Substitutions in a minibinder against a DNA cytosine methyltransferase

The target was a DNA cytosine methyltransferase from Oxalobacteraceae, possibly a single domain of it.

Target sequence: MELSQLKTVIMSQFIPTIEAIDLFCGAGGLSFGLKQAGVQVKLGIDLDPACAYPYEENTQAKFLKRNIFDVKGSELESYYSPNAIRLLAGCAPCQPFSTLANGRDTSADQKWGLLGEFARLVKELKPELVTMDEVP

Starting binder sequence: MAVIILKIPEEGGNSTISLKLKNLPALEFRAAPGRSLLIFFNPSSLSEEELEELRKESEKLRKKLSPKEKKKAEVFEEAF

This is the structural model for those sequences.
Amino acid sequence: MELSQLKTVIMSQFIPTIEAIDLFCGAGGLSFGLKQAGVQVKLGIDLDPACAYPYEENTQAKFLKRNIFDVKGSELESYYSPNAIRLLAGCAPCQPFSTLANGRDTSADQKWGLLGEFARLVKELKPELVTMDEVP
Amino acid sequence: MAVIILKIPEEGGNSTISLKLKNLPALEFRAAPGRSLLIFFNPSSLSEEELEELRKESEKLRKKLSPKEKKKAEVFEEAF
Repeated sequence: MELSQLKTVIMSQFIPTIEAIDLFCGAGGLSFGLKQAGVQVKLGIDLDPACAYPYEENTQAKFLKRNIFDVKGSELESYYSPNAIRLLAGCAPCQPFSTLANGRDTSADQKWGLLGEFARLVKELKPELVTMDEVP
Repeated sequence: MAVIILKIPEEGGNSTISLKLKNLPALEFRAAPGRSLLIFFNPSSLSEEELEELRKESEKLRKKLSPKEKKKAEVFEEAF
């Protein structure tokens, strides 16, 4: 199955076909970098509506205001083209999702909130690639 | 099998890595200024040939990952 899926994607590779959804997209720094790399960014998701304008301005991709805890992998699947190499991207933990930035994410296990939901979506979607943007 | 991990270093504003795998299009990833990018490949989505091409680099990188990055790798290994 996986080899067949890869062969299908490879046979369509004459046009860049890596497509990304950016979880916790913020103002679009990661999405913009992916776009410059030739990745087609389909969607950015963030709970903070203040991100919508800068995200869409920086990336020309769709923004959705959603709580990732409420998003299902099957829902994300509908945003990808059938032949795409599917990339699930995100930056977790990258912003104060309120209390997460106040020291919990610097000493805490990756089981905390947002990383766990990222992993849940990976399990549900089974993408070919995952990228995670890191803050030093 | 361990997940394949690559990391793009923060240097000179942006770092770019180009991947020329036999069975995938050329991939060029870029970290945002002042940040780094971790890339995880679903090993079930790679051919044996692609795994072999990436494994040595991934193993070298794993030795240099921070404890938090190693934990993230473990989390995604479970998820895939």

All structures and outcomes here were in silico predictions, not measurements of binding.

The first candidate carried L38I, in the binder's fourth strand, and was strongly disfavored by the calculation. L38 had hydrogen-bonded backbone to backbone with target M132 and rested against target E134. With isoleucine, no reliable binding position emerged. Isoleucine branches closer to the backbone than leucine, which may have crowded the paired strands.

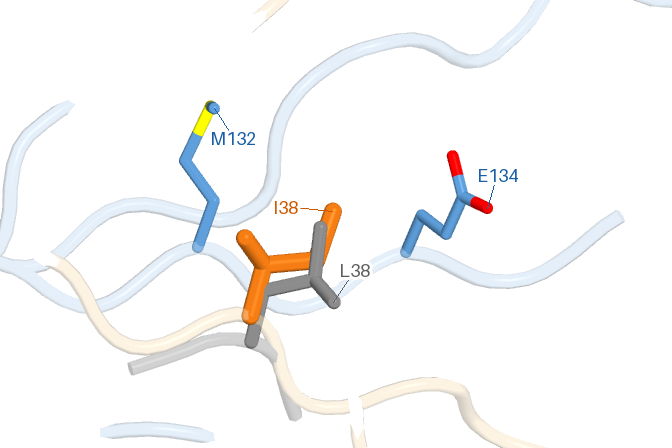
L38I beside target M132 and E134, with the old side chain in gray, the new one in orange and target residues in blue. Dashes in these pictures mark polar contacts in a single prediction; the description keeps to bonds found in a majority of the models.

F40L+L46A+K72E came out far behind the starting design in the prediction. F40, in the fourth strand, had paired with and leaned on target V130, while loop residue L46 had no stable contact. K72, in the second helix, had touched target L115 and M132 and formed a salt bridge with E134. Glutamate there might repel E134, but the complex was too uncertain to inspect, and no single substitution could be blamed.

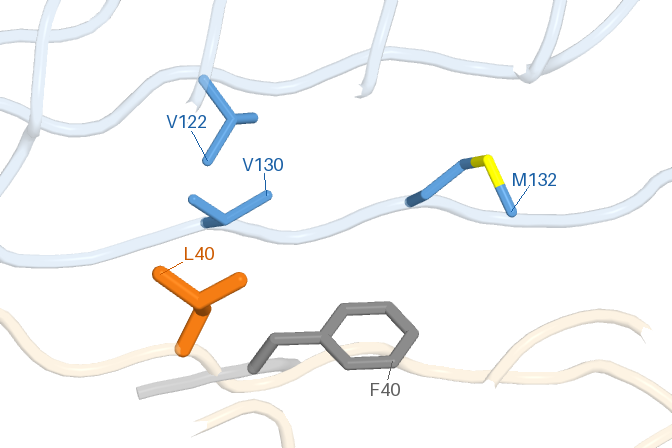
F40L with target V122, V130 and M132.

The calculation disfavored S36R, in the fourth strand. Arginine kept the serine's backbone hydrogen bond with target E134 but formed no salt bridge with it, and binder K68 newly touched target C94. These contacts did not explain the decline.

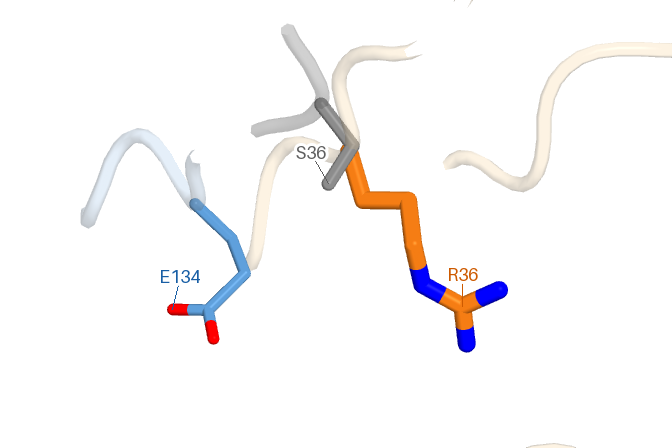
S36R next to target E134.

F41H, further along that strand, fell far behind in the prediction. The phenylalanine had lain against target L129, whereas the histidine variant could not be placed with confidence. A polar ring was probably a poor partner for the nonpolar leucine.

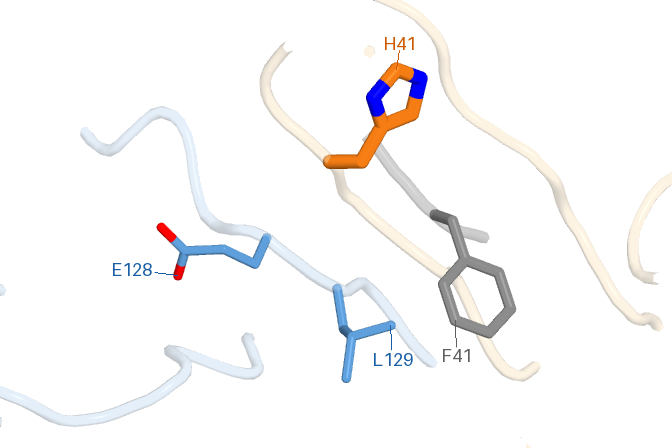
F41H, laid onto the earlier design's pose, near target E128 and L129.

I39A, in the same strand, was disfavored by the calculation. Isoleucine had sat against target T131, but alanine only grazed L129, V130 and T131. Binder F29 also lost target L34, and binder R35 no longer nestled against D133 and E134. Shrinking the side chain seemed to loosen the neighboring interface.

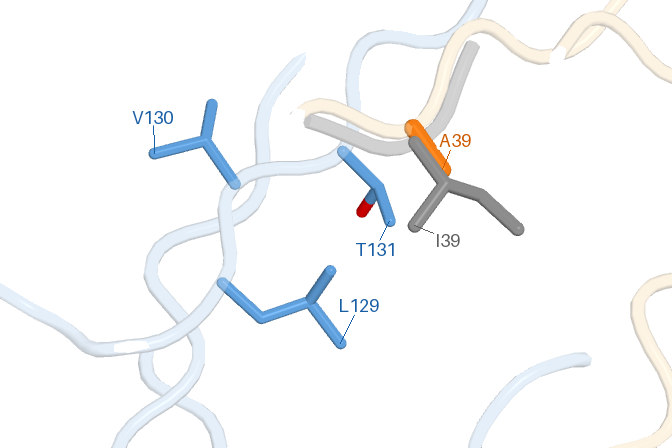
I39A opposite target L129, V130 and T131.

F41V came out ahead in the prediction and became the best design so far. Valine kept the contact with target L129, which binder L21 now reached too, and binder L24 met target P16 and I18. Binder N42 and F80 lost their links to target P127. Unlike histidine, valine is nonpolar and well suited to strands, and its small size may have let neighbors settle closer.

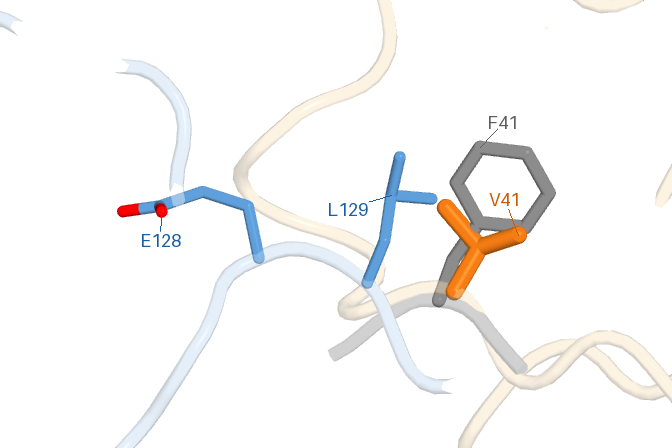
F41V alongside target E128 and L129.

Added to that design, K68R+K72I+F76L, all in the second helix, was favored by the calculation and carried forward. K68 had lacked a stable contact, whereas arginine hydrogen-bonded to the backbone of target A92 and formed a salt bridge with E134. I72 kept target L115 but gave up the lysine's contact with M132 and its bridge to E134. L76 retained target L115, F118, A119 and M132, though not V122 or V130. The bridge had thus moved, leaving nonpolar side chains facing the target's helix. That plausibly helped, but the gain belonged to the set as a whole.

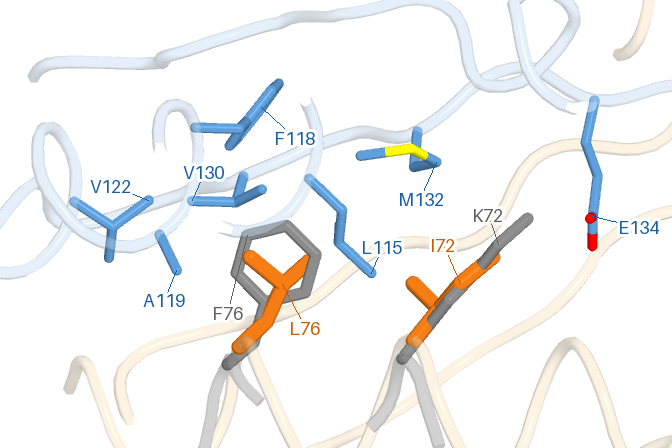
F76L and K72I among target L115, F118, A119, V122, V130, M132 and E134.

L38I, tried again on the new best design so far, came out behind in the prediction. Isoleucine preserved the backbone bond with target M132 and added contact with E134, while binder E10 reached target P136 and F80 regained P127. The added contacts did not account for the result, although strain from the early branch remained possible.

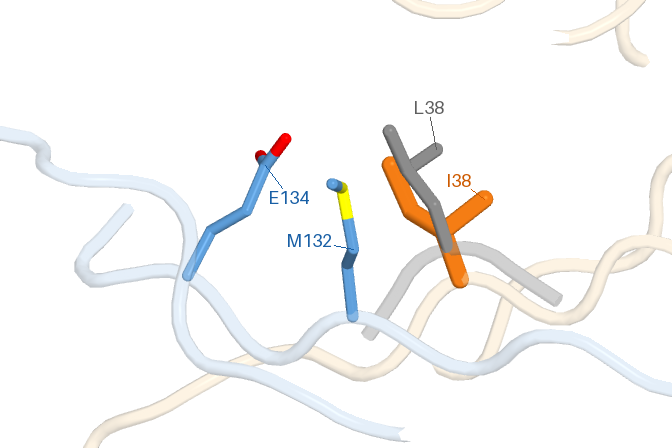
L38I with target M132 and E134.

The calculation strongly disfavored L38H. The backbone pairing with target M132 gave way to a backbone hydrogen bond to T131. Binder R68 gained target C94, but L21 lost L129, and L24 lost P16 and I18. Histidine appeared to disturb the alignment of the strands, with effects well beyond its own position.

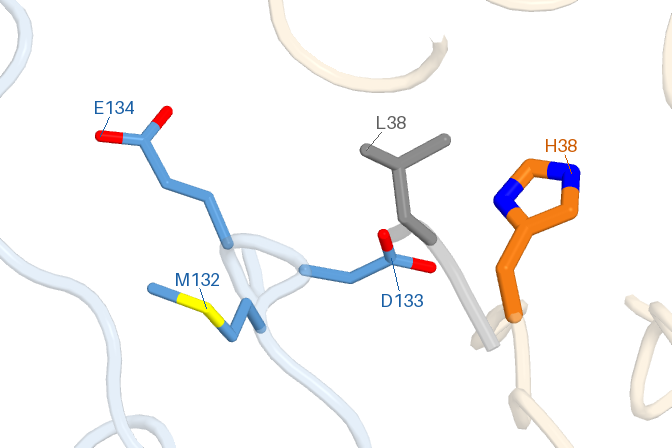
L38H near target M132, D133 and E134.

L76D, in the second helix, came out far behind in the prediction. Leucine had occupied a nonpolar patch formed by target L115, F118, A119 and M132, and the aspartate variant had no dependable placement. Burying a charge without a partner costs it favorable interactions with water, which was the likely problem.

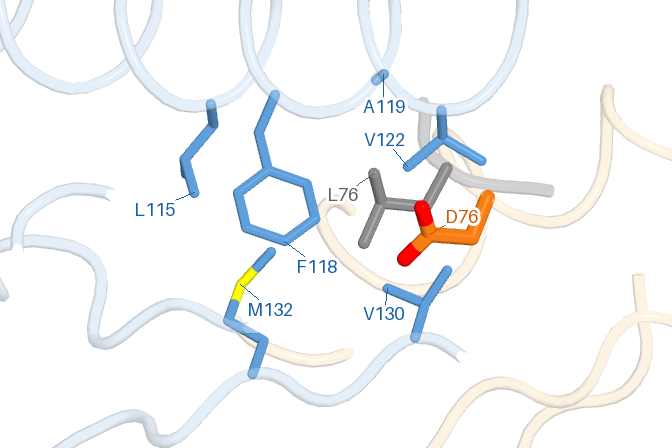
L76D facing target L115, F118, A119, V122, V130 and M132.

L27Q, in the third strand, left the prediction about level and was not kept. Glutamine lay against target I18 as leucine had, although binder R68 lost its salt bridge with target E134. This site apparently tolerated a polar side chain of similar length.

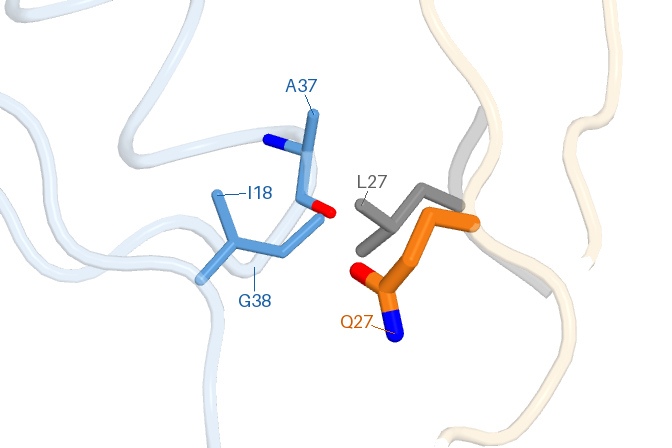
L27Q beside target I18, A37 and G38.

S45V, in the loop after the fourth strand, was favored by the calculation and joined the best design so far. Serine had only brushed target E128, whereas valine rested against it, perhaps using its methyl groups to cover the glutamate's nonpolar stem. Elsewhere, binder P25 gained target I18, while L21 lost L129 and L24 lost P16.

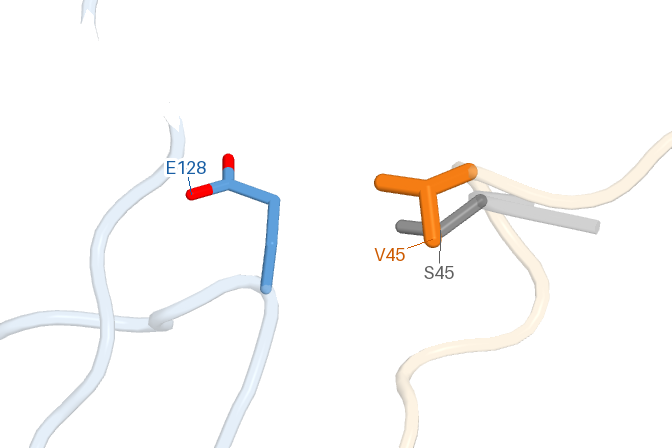
S45V next to target E128.

K71F, in the second helix, made little difference to the prediction and was set aside. Lysine had touched target F97, while phenylalanine met W112 and L115 instead. One nonpolar contact surface seemed to have been traded for another of similar worth.

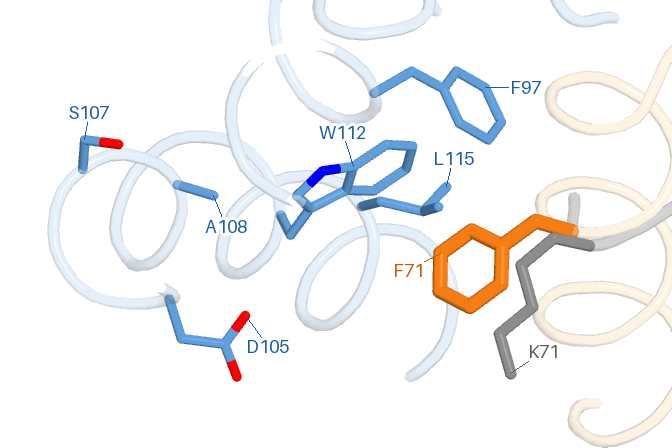
K71F with target F97, W112 and L115.

L19I+E28K+L38S was strongly disfavored by the calculation. Position 19, in the second strand, had no lasting target contact before or after. In the third strand, E28 had paired its backbone with target A37, which lysine scarcely reached. S38 kept the backbone bond with target M132. Binder L27 gained target L129, and A79 lost K123. The broken bond or the smaller side chain at 38 could have mattered, but their effects could not be separated.

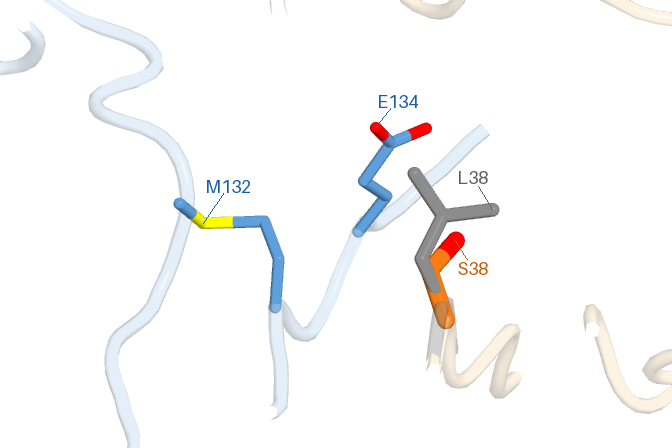
L38S near target M132 and E134.

Reversing an earlier substitution with R68K came out about even in the prediction, so arginine stayed. In this design R68 had touched target C94, hydrogen-bonded to its backbone and formed a salt bridge with E134. Lysine kept only the bridge. This suggested that arginine's extra contacts were worth little, and that the earlier triple substitution may have owed more to positions 72 and 76.

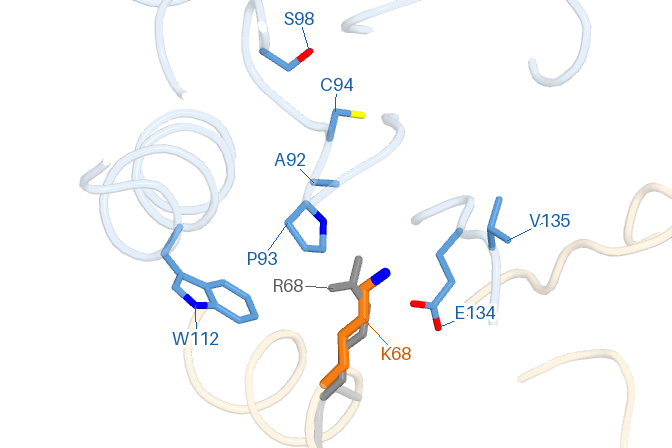
R68K among target A92, P93, C94, W112 and E134.

I39Q fell behind in the prediction. Glutamine replaced the isoleucine's close fit against target T131 with hydrogen bonds to T131 and the backbone of V130. Binder L24 regained target P16, and P25 lost I18. Together with the alanine result, this implied a need for nonpolar bulk that hydrogen bonds did not replace.

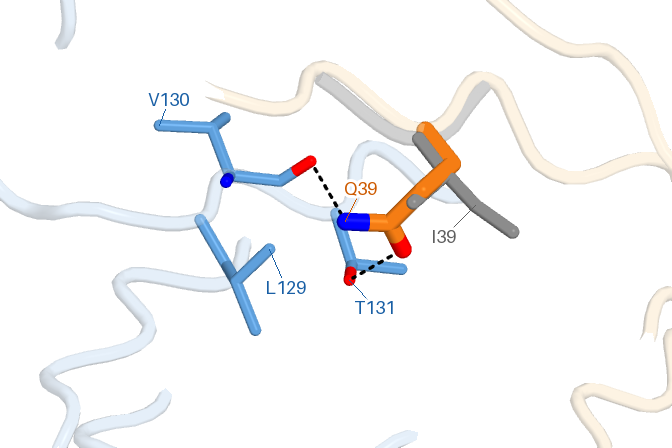
I39Q opposite target L129, V130 and T131.

The calculation was about neutral toward L38Y, and leucine was retained. Tyrosine preserved the backbone pairing with target M132, lay against M132 and E134, and hydrogen-bonded to E134. Binder I72 also reached M132. There was evidently room for a large ring, so size alone could not explain the isoleucine and histidine results. Shape and polarity probably mattered more.

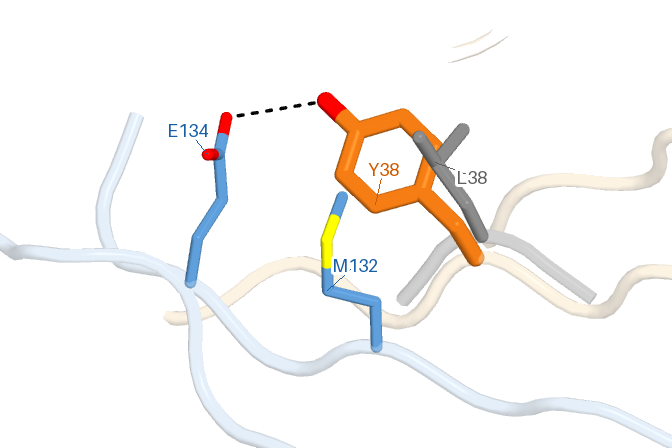
L38Y alongside target M132 and E134.

L76R was heavily disfavored by the calculation. Leucine had been in contact with target F118 and A119, and the arginine variant found no convincing arrangement. With both charges faring badly here, this helical patch appeared to require a nonpolar partner.

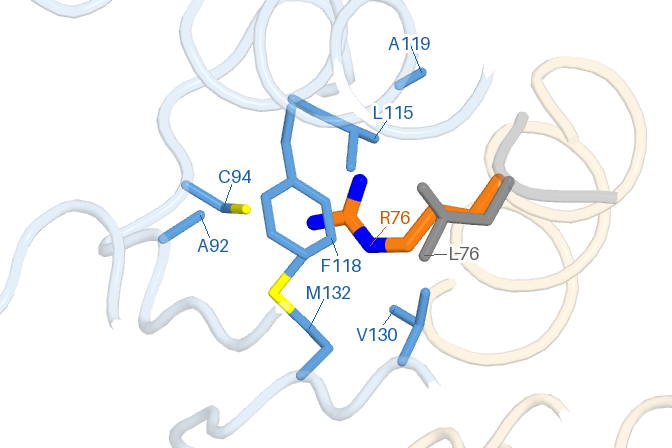
L76R, laid onto the earlier design's pose, near target L115, F118, A119, V130 and M132.

E69R, in the second helix, came out far behind in the prediction. The glutamate had sat near the like charge of target E134, and arginine turned this into close contact and a salt bridge. Binder R68 also pressed against E134 but now lay near the positive target K111, while R35 lost its contact with E134 and L24 gained L129. Positive charges may have become crowded, outweighing the new bridge.

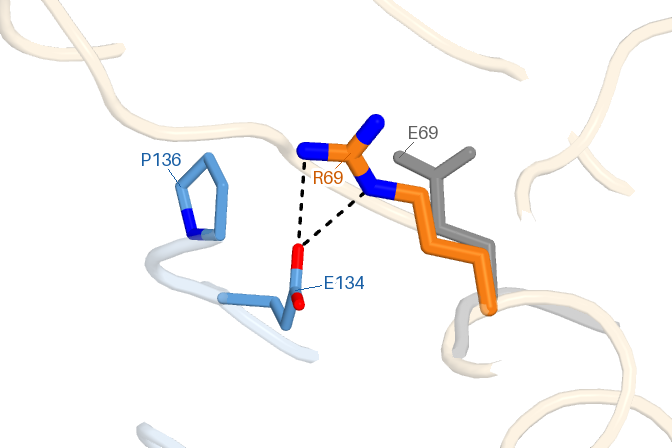
E69R beside target E134 and P136.

The best design overall carried F41V+S45V+K68R+K72I+F76L. It came out far ahead of the starting design in the prediction, with a confidently modelled interface.

Final binder sequence: MAVIILKIPEEGGNSTISLKLKNLPALEFRAAPGRSLLIFVNPSVLSEEELEELRKESEKLRKKLSPREKKIAEVLEEAF

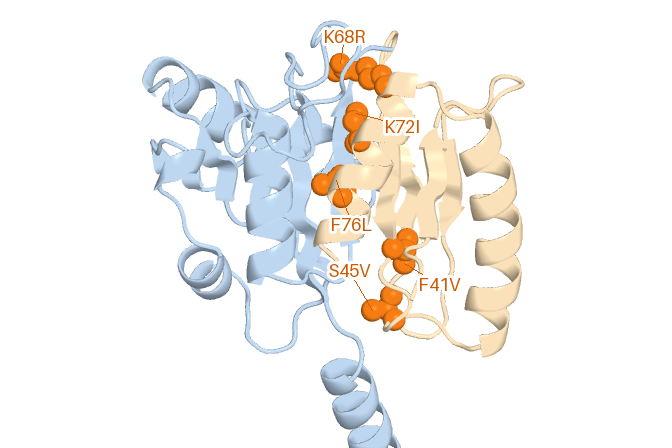
The final complex, with the target in pale blue, the binder in pale orange and side chains that differ from the start as orange spheres.

Against this target, the predictions favored a strand that paired binder S36, L38, F40 and N42 with the backbones of target E134, M132, V130 and E128. Along it, position 38 accepted leucine or tyrosine, but isoleucine and histidine were disfavored. Position 39 did better with isoleucine against target T131 than with alanine or glutamine. Valine was preferred at 41, against target L129, where histidine fared badly, and at 45, against target E128.

The predictions also favored a nonpolar face on the second helix, with binder I72, V75, L76, A79 and F80 covering target L115, F118, A119 and V122. Charge of either sign at 76 was strongly disfavored. Binder R35 paired with target D133, and either arginine or lysine at 68 could pair with target E134, but further arginines at 36 or 69 were best avoided. Positions 27 and 71 tolerated the substitutions tried. Overall, the predictions favored intact strand pairing and well-fitted nonpolar side chains over extra hydrogen bonds or salt bridges.